Side-chain replacements in a minibinder directed at thioredoxin

The target, thioredoxin: MPSPIQVTDFSFEKEVVNSEKLVLVDFWAPWCGPCRMISPVIDELAQEYVEQVKIVKINTDENPSISAEYGIRSIPTLMLFKDGKRVDTVIGAVPKSTLTNALKKYL

The starting design, a 64-residue minibinder: GKKLSKKEQFEKLLKKAIKGAEANIKSIAMLEKDEKSKEMAEQLKEEAPKTMAEYYERFQKILQ

Predicted starting complex, target first:
């Protein structure tokens, strides 16, 4: 079963920036209740879009450098990357339909 | 060195607790505005106290 890829400050470039697929990045942390609530939705998207979208998660408590670089001020934050560049940002816990609509804009 | 004092440990944990509370409040407010997400808002209201309880236990551990 496809699942989100866990990335770090050190693997972010390889897994996100250098990806040929559209990438959805889930910025999260263990202390974040809303992050835990949307995790099943992120898992569903990883399965549903396995051929079209690469879905990754980065723990901001353990990986502060990428969070600082992209100006993460709150979590969850979900970013879409295409061709190595940020193309969209979704702030906060949102319904699955909001995320699927965001993905469809760049597929 | 690299060892955090109890005060420093407490302060770092408090910042995380505040960020977590802010995330809960903001997310609940956003979810309540949309009819499609009202159930998510209710789920988060049930989960938010559990997250705060986890922080309380961690604060107690620092203070021993």
């Amino acid at each position: 079963m496809p699942s989100p890829i866990q990335v770090t400050d050190f693997s972010f470039e390889k897994e996100v920036v250098n990806s040929e697929k559209l990438v959805l990045v889930d910025f999260w942390a263990p202390w974040c209740g809303p992050c835990r609530m949307i995790s099943p939705v992120i898992d569903e998207l990883a399965q549903e879009y396995v051929e079209q979208v690469k879905i990754v998660k980065i723990n901001t408590d353990e990986n502060p450098s990428i969070s600082a670089e992209y100006g993460i001020r709150s979590i969850p934050t979900l970013m879409l990357f295409k061709d190595g560049k940020r193309v969209d940002t979704v702030i906060g816990a949102v319904p699955k339909s909001t995320l699927t609509n965001a993905l469809k804009k760049y597929l | 060195g690299k060892k955090l004092s109890k005060k420093e440990q407490f302060e770092k944990l408090l910042k995380k607790a505040i960020k977590g509370a802010e995330a809960n409040i903001k997310s609940i407010a956003m979810l309540e505005k949309d009819e499609k997400s009202k159930e998510m808002a209710e789920q988060l209201k049930e989960e938010a106290p559990k997250t705060m309880a986890e922080y309380y236990e961690r604060f107690q551990k620092i203070l021993q």

The site lies around the target's redox-active Trp-Cys-Gly-Pro-Cys motif. It comprises loop residues Trp31, Cys32, Thr60, Asp61, Arg73 to Pro76 and Gly92 to Pro95, helical residues Pro34, Met37, Ile38 and Ser97, and the strand residue Ile91.

All structures here are predicted, and every outcome rests on a computed score for the interface, with nothing measured. Each variant is made from the template, the best design so far, and compared with it. Replacements always refer to the binder. The first template is the starting design, which has no reliably predicted placement on the target.

1. M30N is superior by the score and becomes the template. The binder now takes a defined position, with Asn30, in its first helix, hydrogen bonding to the backbone of target Ile91 and Ala93 and packing against Val94. An amide can pair with exposed peptide groups as methionine cannot, which probably fixes the helix in place.

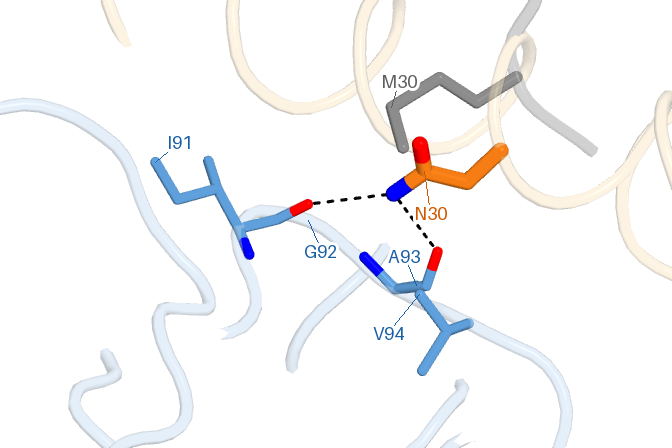
M30N beside target Ile91, Gly92, Ala93 and Val94, with the old side chain gray, the new one orange and target residues blue. Here and below, any dashes link polar atoms that lie close in one sampled model; a bond that most other predictions lack is treated as absent in the text.

2. K16E leaves the score essentially level, and the template stands. Both side chains, in the first helix, lie against target Trp31, but glutamate gives up lysine's salt bridge to target Asp61. Binder Lys26 and Asp34 also lose contact with target Ile91 and Pro95, and binder Asn30 loses its bond to Ala93. The contacts do not show why these losses cost so little.

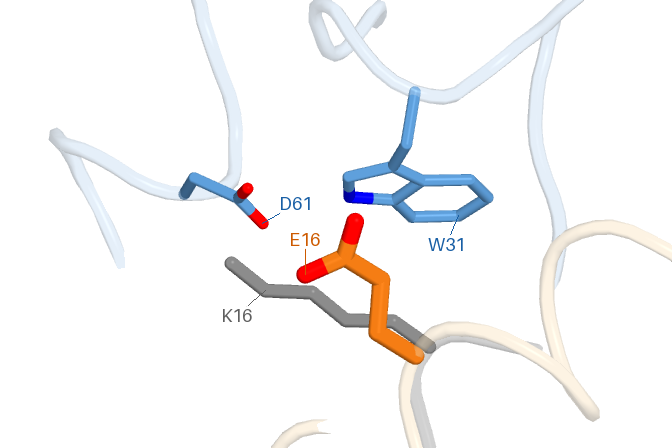
K16E with target Trp31 and Asp61.

3. S37L/L44F is far inferior by the score, and no dependable pose remains. In the template, the binder's loop residue Ser37 touches target Pro95, while Leu44, in its second helix, rests on target Pro34 and Met37. Either larger side chain could crowd the interface.

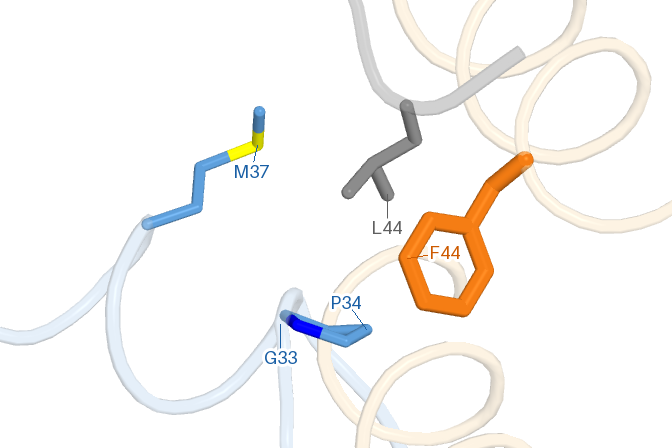
L44F, superimposed on the template's pose, near target Pro34 and Met37.

4. L31A proves inferior by the score and leaves the binder's placement uncertain. Binder Leu31, in the first helix, covers target Ala93 and Val94. A methyl group is presumably too short to reach across this nonpolar patch.

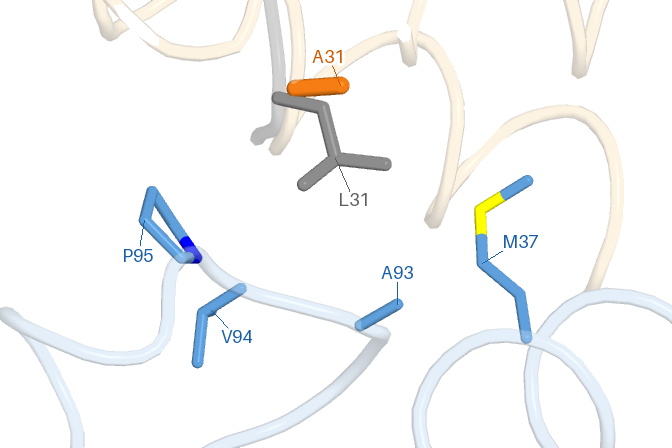
L31A, overlaid on the template's pose, with target Met37, Ala93, Val94 and Pro95.

5. With K26N the score is far inferior, and the complex is no longer well defined. Binder Lys26, also in the first helix, packs against target Ile91, probably through its methylene groups. The short, polar asparagine offers little comparable surface.

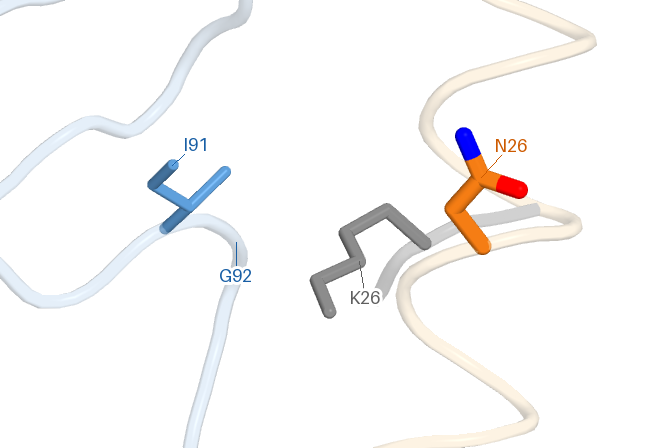
K26N, placed on the template's pose, beside target Ile91 and Gly92.

6. K26I is superior by the score and is carried forward. Isoleucine keeps the contact with target Ile91, now as one branched hydrocarbon against another. Taken with the asparagine result, this suggests that the position calls for nonpolar surface and has no need of a charge.

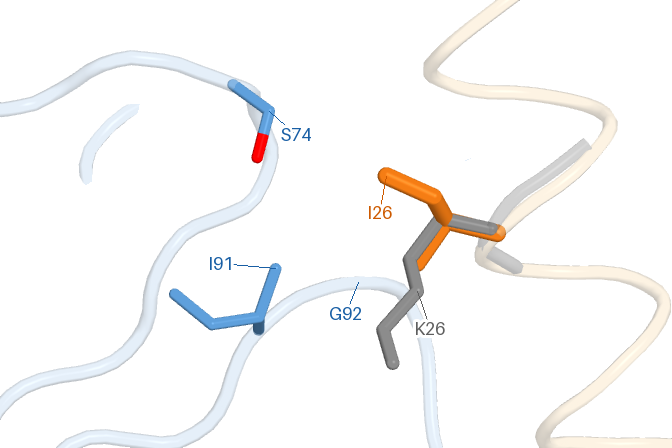
K26I with target Ser74, Ile91 and Gly92.

7. N30K/S37I/M40W gives a far inferior score and no credible pose. The variant removes the binder amide that bonds to target Ile91 and Ala93, enlarges the loop residue on target Pro95, and puts an indole where Met40, in the binder's second helix, meets target Met37. Loss of the amide is a likely cause, though the three effects cannot be separated.

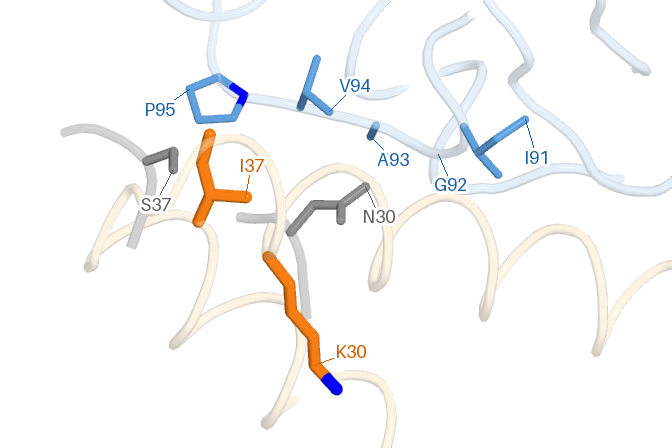
N30K and S37I, superimposed on the template's pose, along target Ile91 to Pro95.

8. A23K/N24Q/S37E is far inferior by the score, with the binder's position unresolved. In the template, binder Ala23 and Asn24 bring the first helix against target Pro34, and binder Ser37 meets target Pro95. All three replacements are longer and two add charge, which may suit close packing on proline rings poorly.

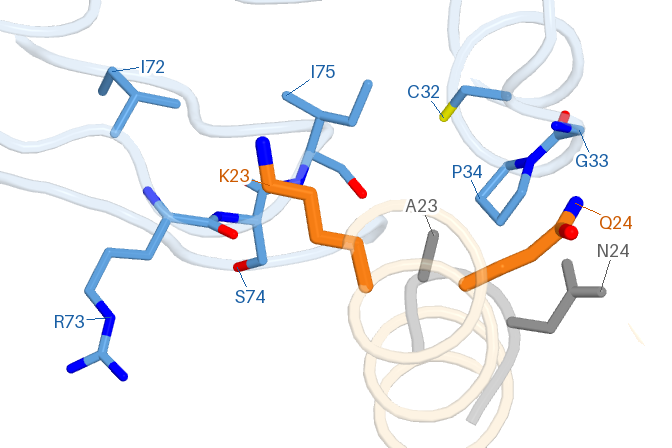
A23K and N24Q, overlaid on the template's pose, near target Cys32 to Pro34 and Ile72 to Ile75.

9. K19R makes no appreciable difference to the score and is not retained. Arginine, like lysine, extends from the first helix onto target Trp31, but it lacks lysine's hydrogen bond to the backbone of target Arg73. That bond therefore appears dispensable.

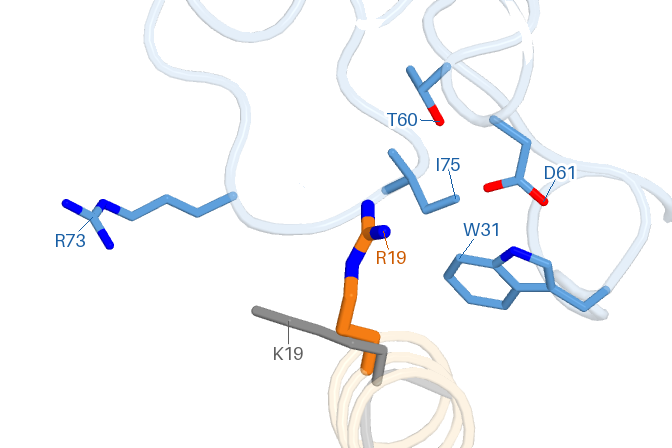
K19R among target Trp31, Thr60, Asp61, Arg73 and Ile75.

10. K16E, now made alongside Ile26, is superior by the score and enters the template. Either residue packs on target Trp31. In this template Lys16 has no salt bridge to target Asp61, so glutamate has none to forfeit, although that does not explain the gain itself. A neutral replacement can thus merit another test once the background has changed.

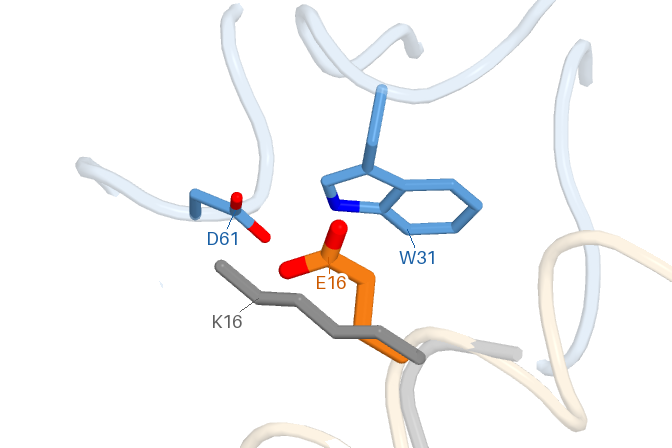
K16E in the Ile26 design, with target Trp31 and Asp61.

11. The score for S27K is far inferior, and the pose becomes unreliable. Binder Ser27, in the first helix, fits against target Pro34 and Ala93 and hydrogen bonds to the Ala93 backbone. Lysine probably neither fits this close space nor reproduces the short reach of the hydroxyl.

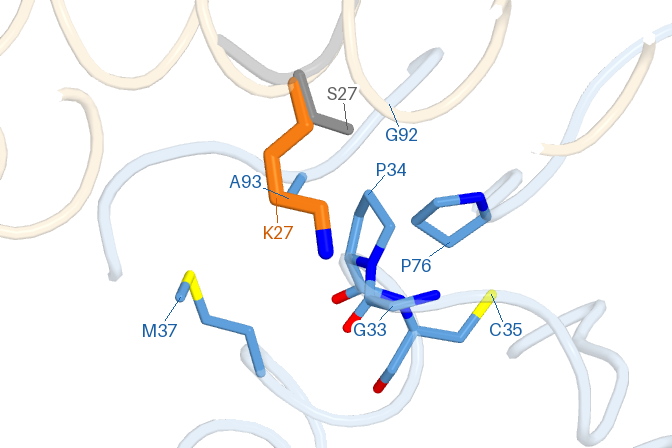
S27K, placed on the template's pose, near target Pro34, Pro76, Gly92 and Ala93.

12. G20A/E47D is superior by the score, and both replacements are kept. Binder Gly20 only grazes target Trp31, whereas alanine packs against it and should also steady the first helix. Position 47, in the binder's second helix, has no persistent target contact with either acid. Alanine is the more plausible contributor, but it is not tested alone.

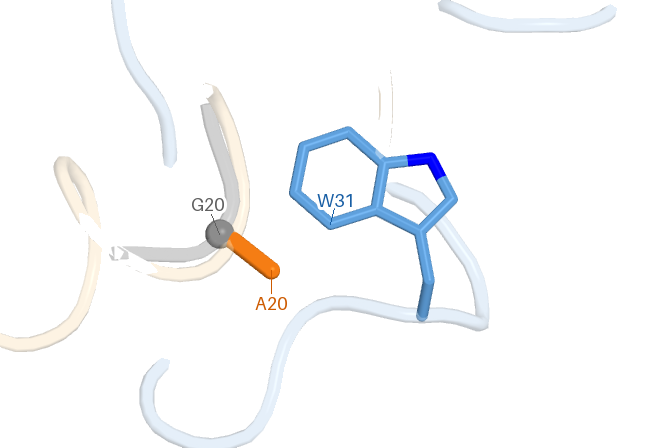
G20A beside target Trp31.

13. E16D/N24D/L44Y yields a far inferior score and no trustworthy placement. It shortens the binder side chain on target Trp31, sets a charge beside target Pro34, and substitutes a bulky phenol for the leucine on target Pro34 and Met37. Any of these could disturb a largely nonpolar contact.

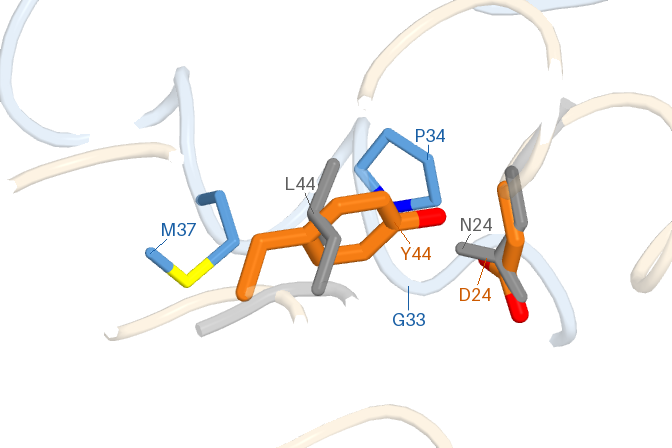
L44Y and N24D near target Gly33, Pro34 and Met37.

14. E16I is far inferior by the score. Isoleucine still packs on target Trp31, as glutamate does, so the contacts leave the decline unexplained. Hydrophobicity alone is evidently not enough beside this ring.

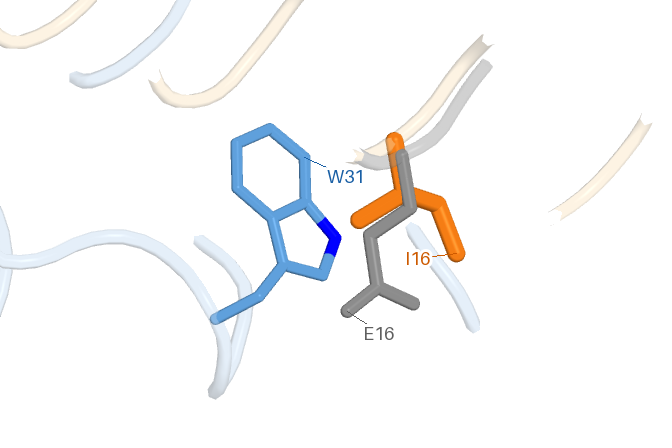
E16I beside target Trp31.

15. A20L scores about the same as the template, so alanine stays. Leucine retains the contact with target Trp31 and reaches target Cys32 as well. There seems to be room for a larger group, but filling it brings no predicted benefit.

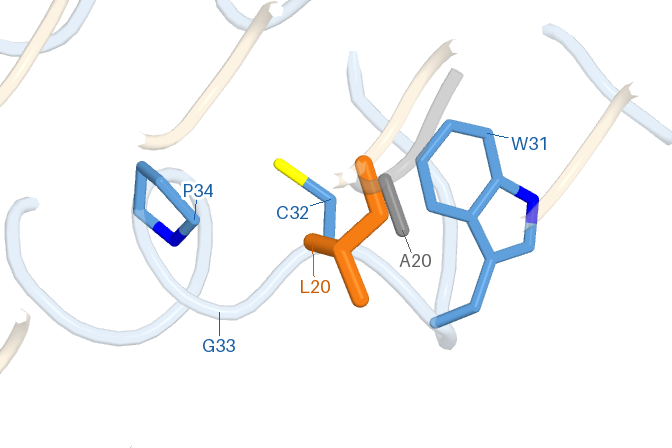
A20L with target Trp31, Cys32, Gly33 and Pro34.

16. K19R/L31F/Y56R is superior by the score and becomes the template. Binder Phe31 keeps leucine's contacts with target Ala93, Val94 and Pro95 and adds target Met37. Binder Arg19 remains on target Trp31, position 56 in the second helix has no lasting target contact before or after, and binder Asp34 leaves target Pro95. Broader coverage by the phenyl ring is a reasonable explanation, particularly as K19R was neutral earlier, but no variant isolates it.

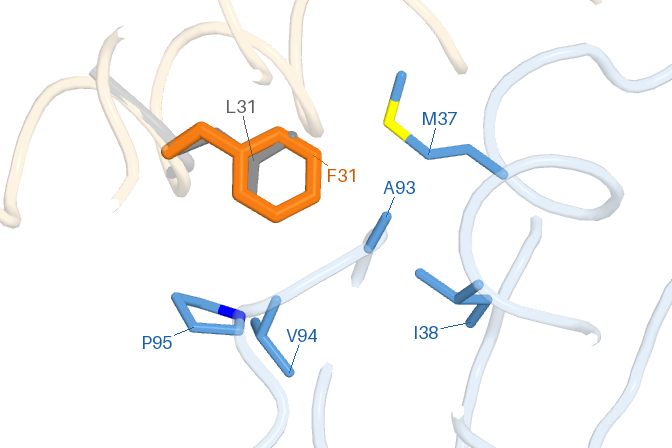
L31F with target Met37, Ile38, Ala93, Val94 and Pro95.

17. F31R makes the score far inferior and the pose indeterminate. A charged guanidinium replaces the ring that lies on target Met37, Ala93, Val94 and Pro95. With the alanine result, this implies that the patch needs both bulk and nonpolar character.

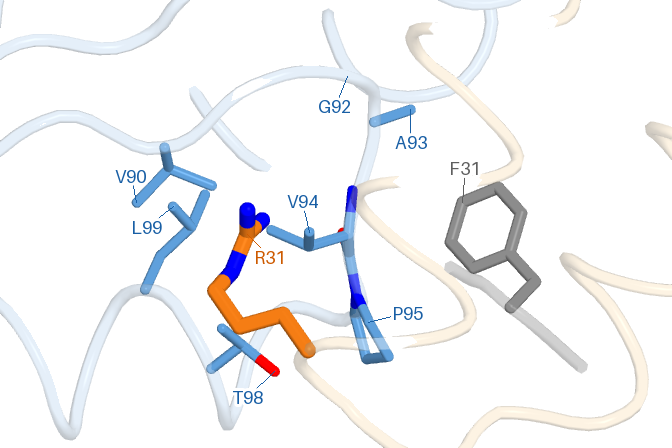
F31R, superimposed on the template's pose, near target Gly92 to Pro95, Thr98 and Leu99.

18. E16K, a return to the original residue, is far inferior by the score. Lysine packs on target Trp31 but forms no salt bridge to target Asp61. The result agrees with variant 10, though the shared tryptophan contact does not reveal why glutamate is preferred.

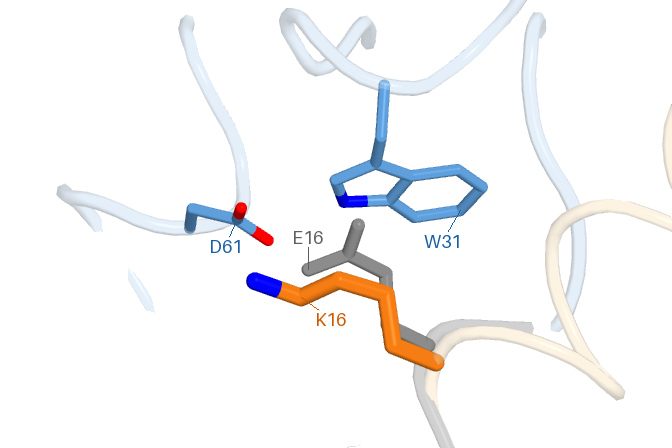
E16K with target Trp31 and Asp61.

19. For E16D the score is far inferior. Aspartate maintains the packing on target Trp31 but brings its carboxylate close to that of target Asp61. Repulsion may contribute, and the extra methylene of glutamate may let it hold the same charge farther away. This replacement could by itself account for much of the decline in variant 13.

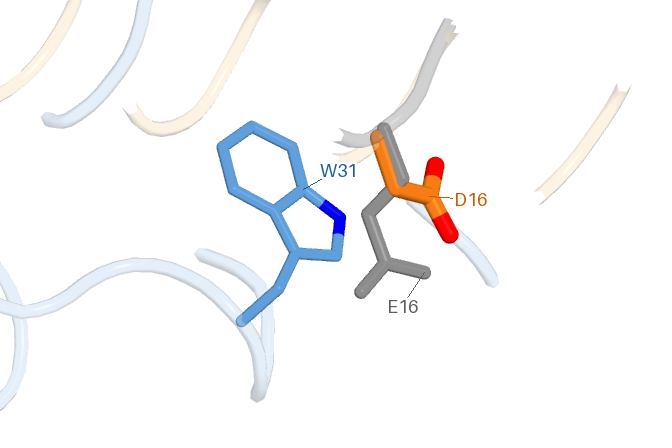
E16D beside target Trp31.

The best design is variant 16, which carries K16E/K19R/G20A/K26I/M30N/L31F/E47D/Y56R. It is far superior to the starting design by the score, and its interface is predicted with confidence.

Its sequence: GKKLSKKEQFEKLLKEAIRAAEANIISIANFEKDEKSKEMAEQLKEDAPKTMAEYRERFQKILQ

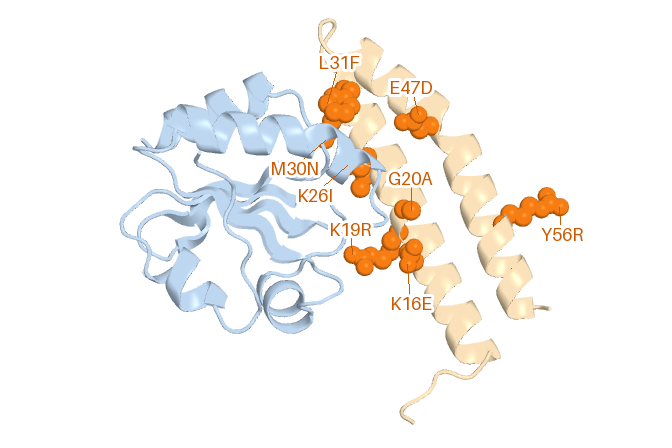
The whole final complex, with the target pale blue, the binder pale orange and side chains that differ from the start as orange spheres.

The predictions favor a binder whose first helix runs from target Trp31, past Pro34, to the segment from Ile91 to Pro95. Binder Ser27 and Asn30 supply compact polar groups that hydrogen bond to the backbone of that segment. On either side, binder position 26 favors an aliphatic group such as isoleucine against target Ile91, and position 31 a large nonpolar one, leucine or phenylalanine, over target Ala93 to Pro95. Around target Trp31, binder position 19 accepts lysine or arginine and position 20 alanine or leucine, while position 16 prefers glutamate in the later templates.

Binder Ala23, Asn24, Ser37, Met40, Gln43 and Leu44 complete the interface on target Pro34, Met37 and Pro95. Those that are varied change only in combinations, all unfavorable, so their individual requirements remain open. The models argue against lysine at binder position 27, a short polar residue at 26, a very small or charged residue at 31, and aspartate, isoleucine or lysine in place of Glu16.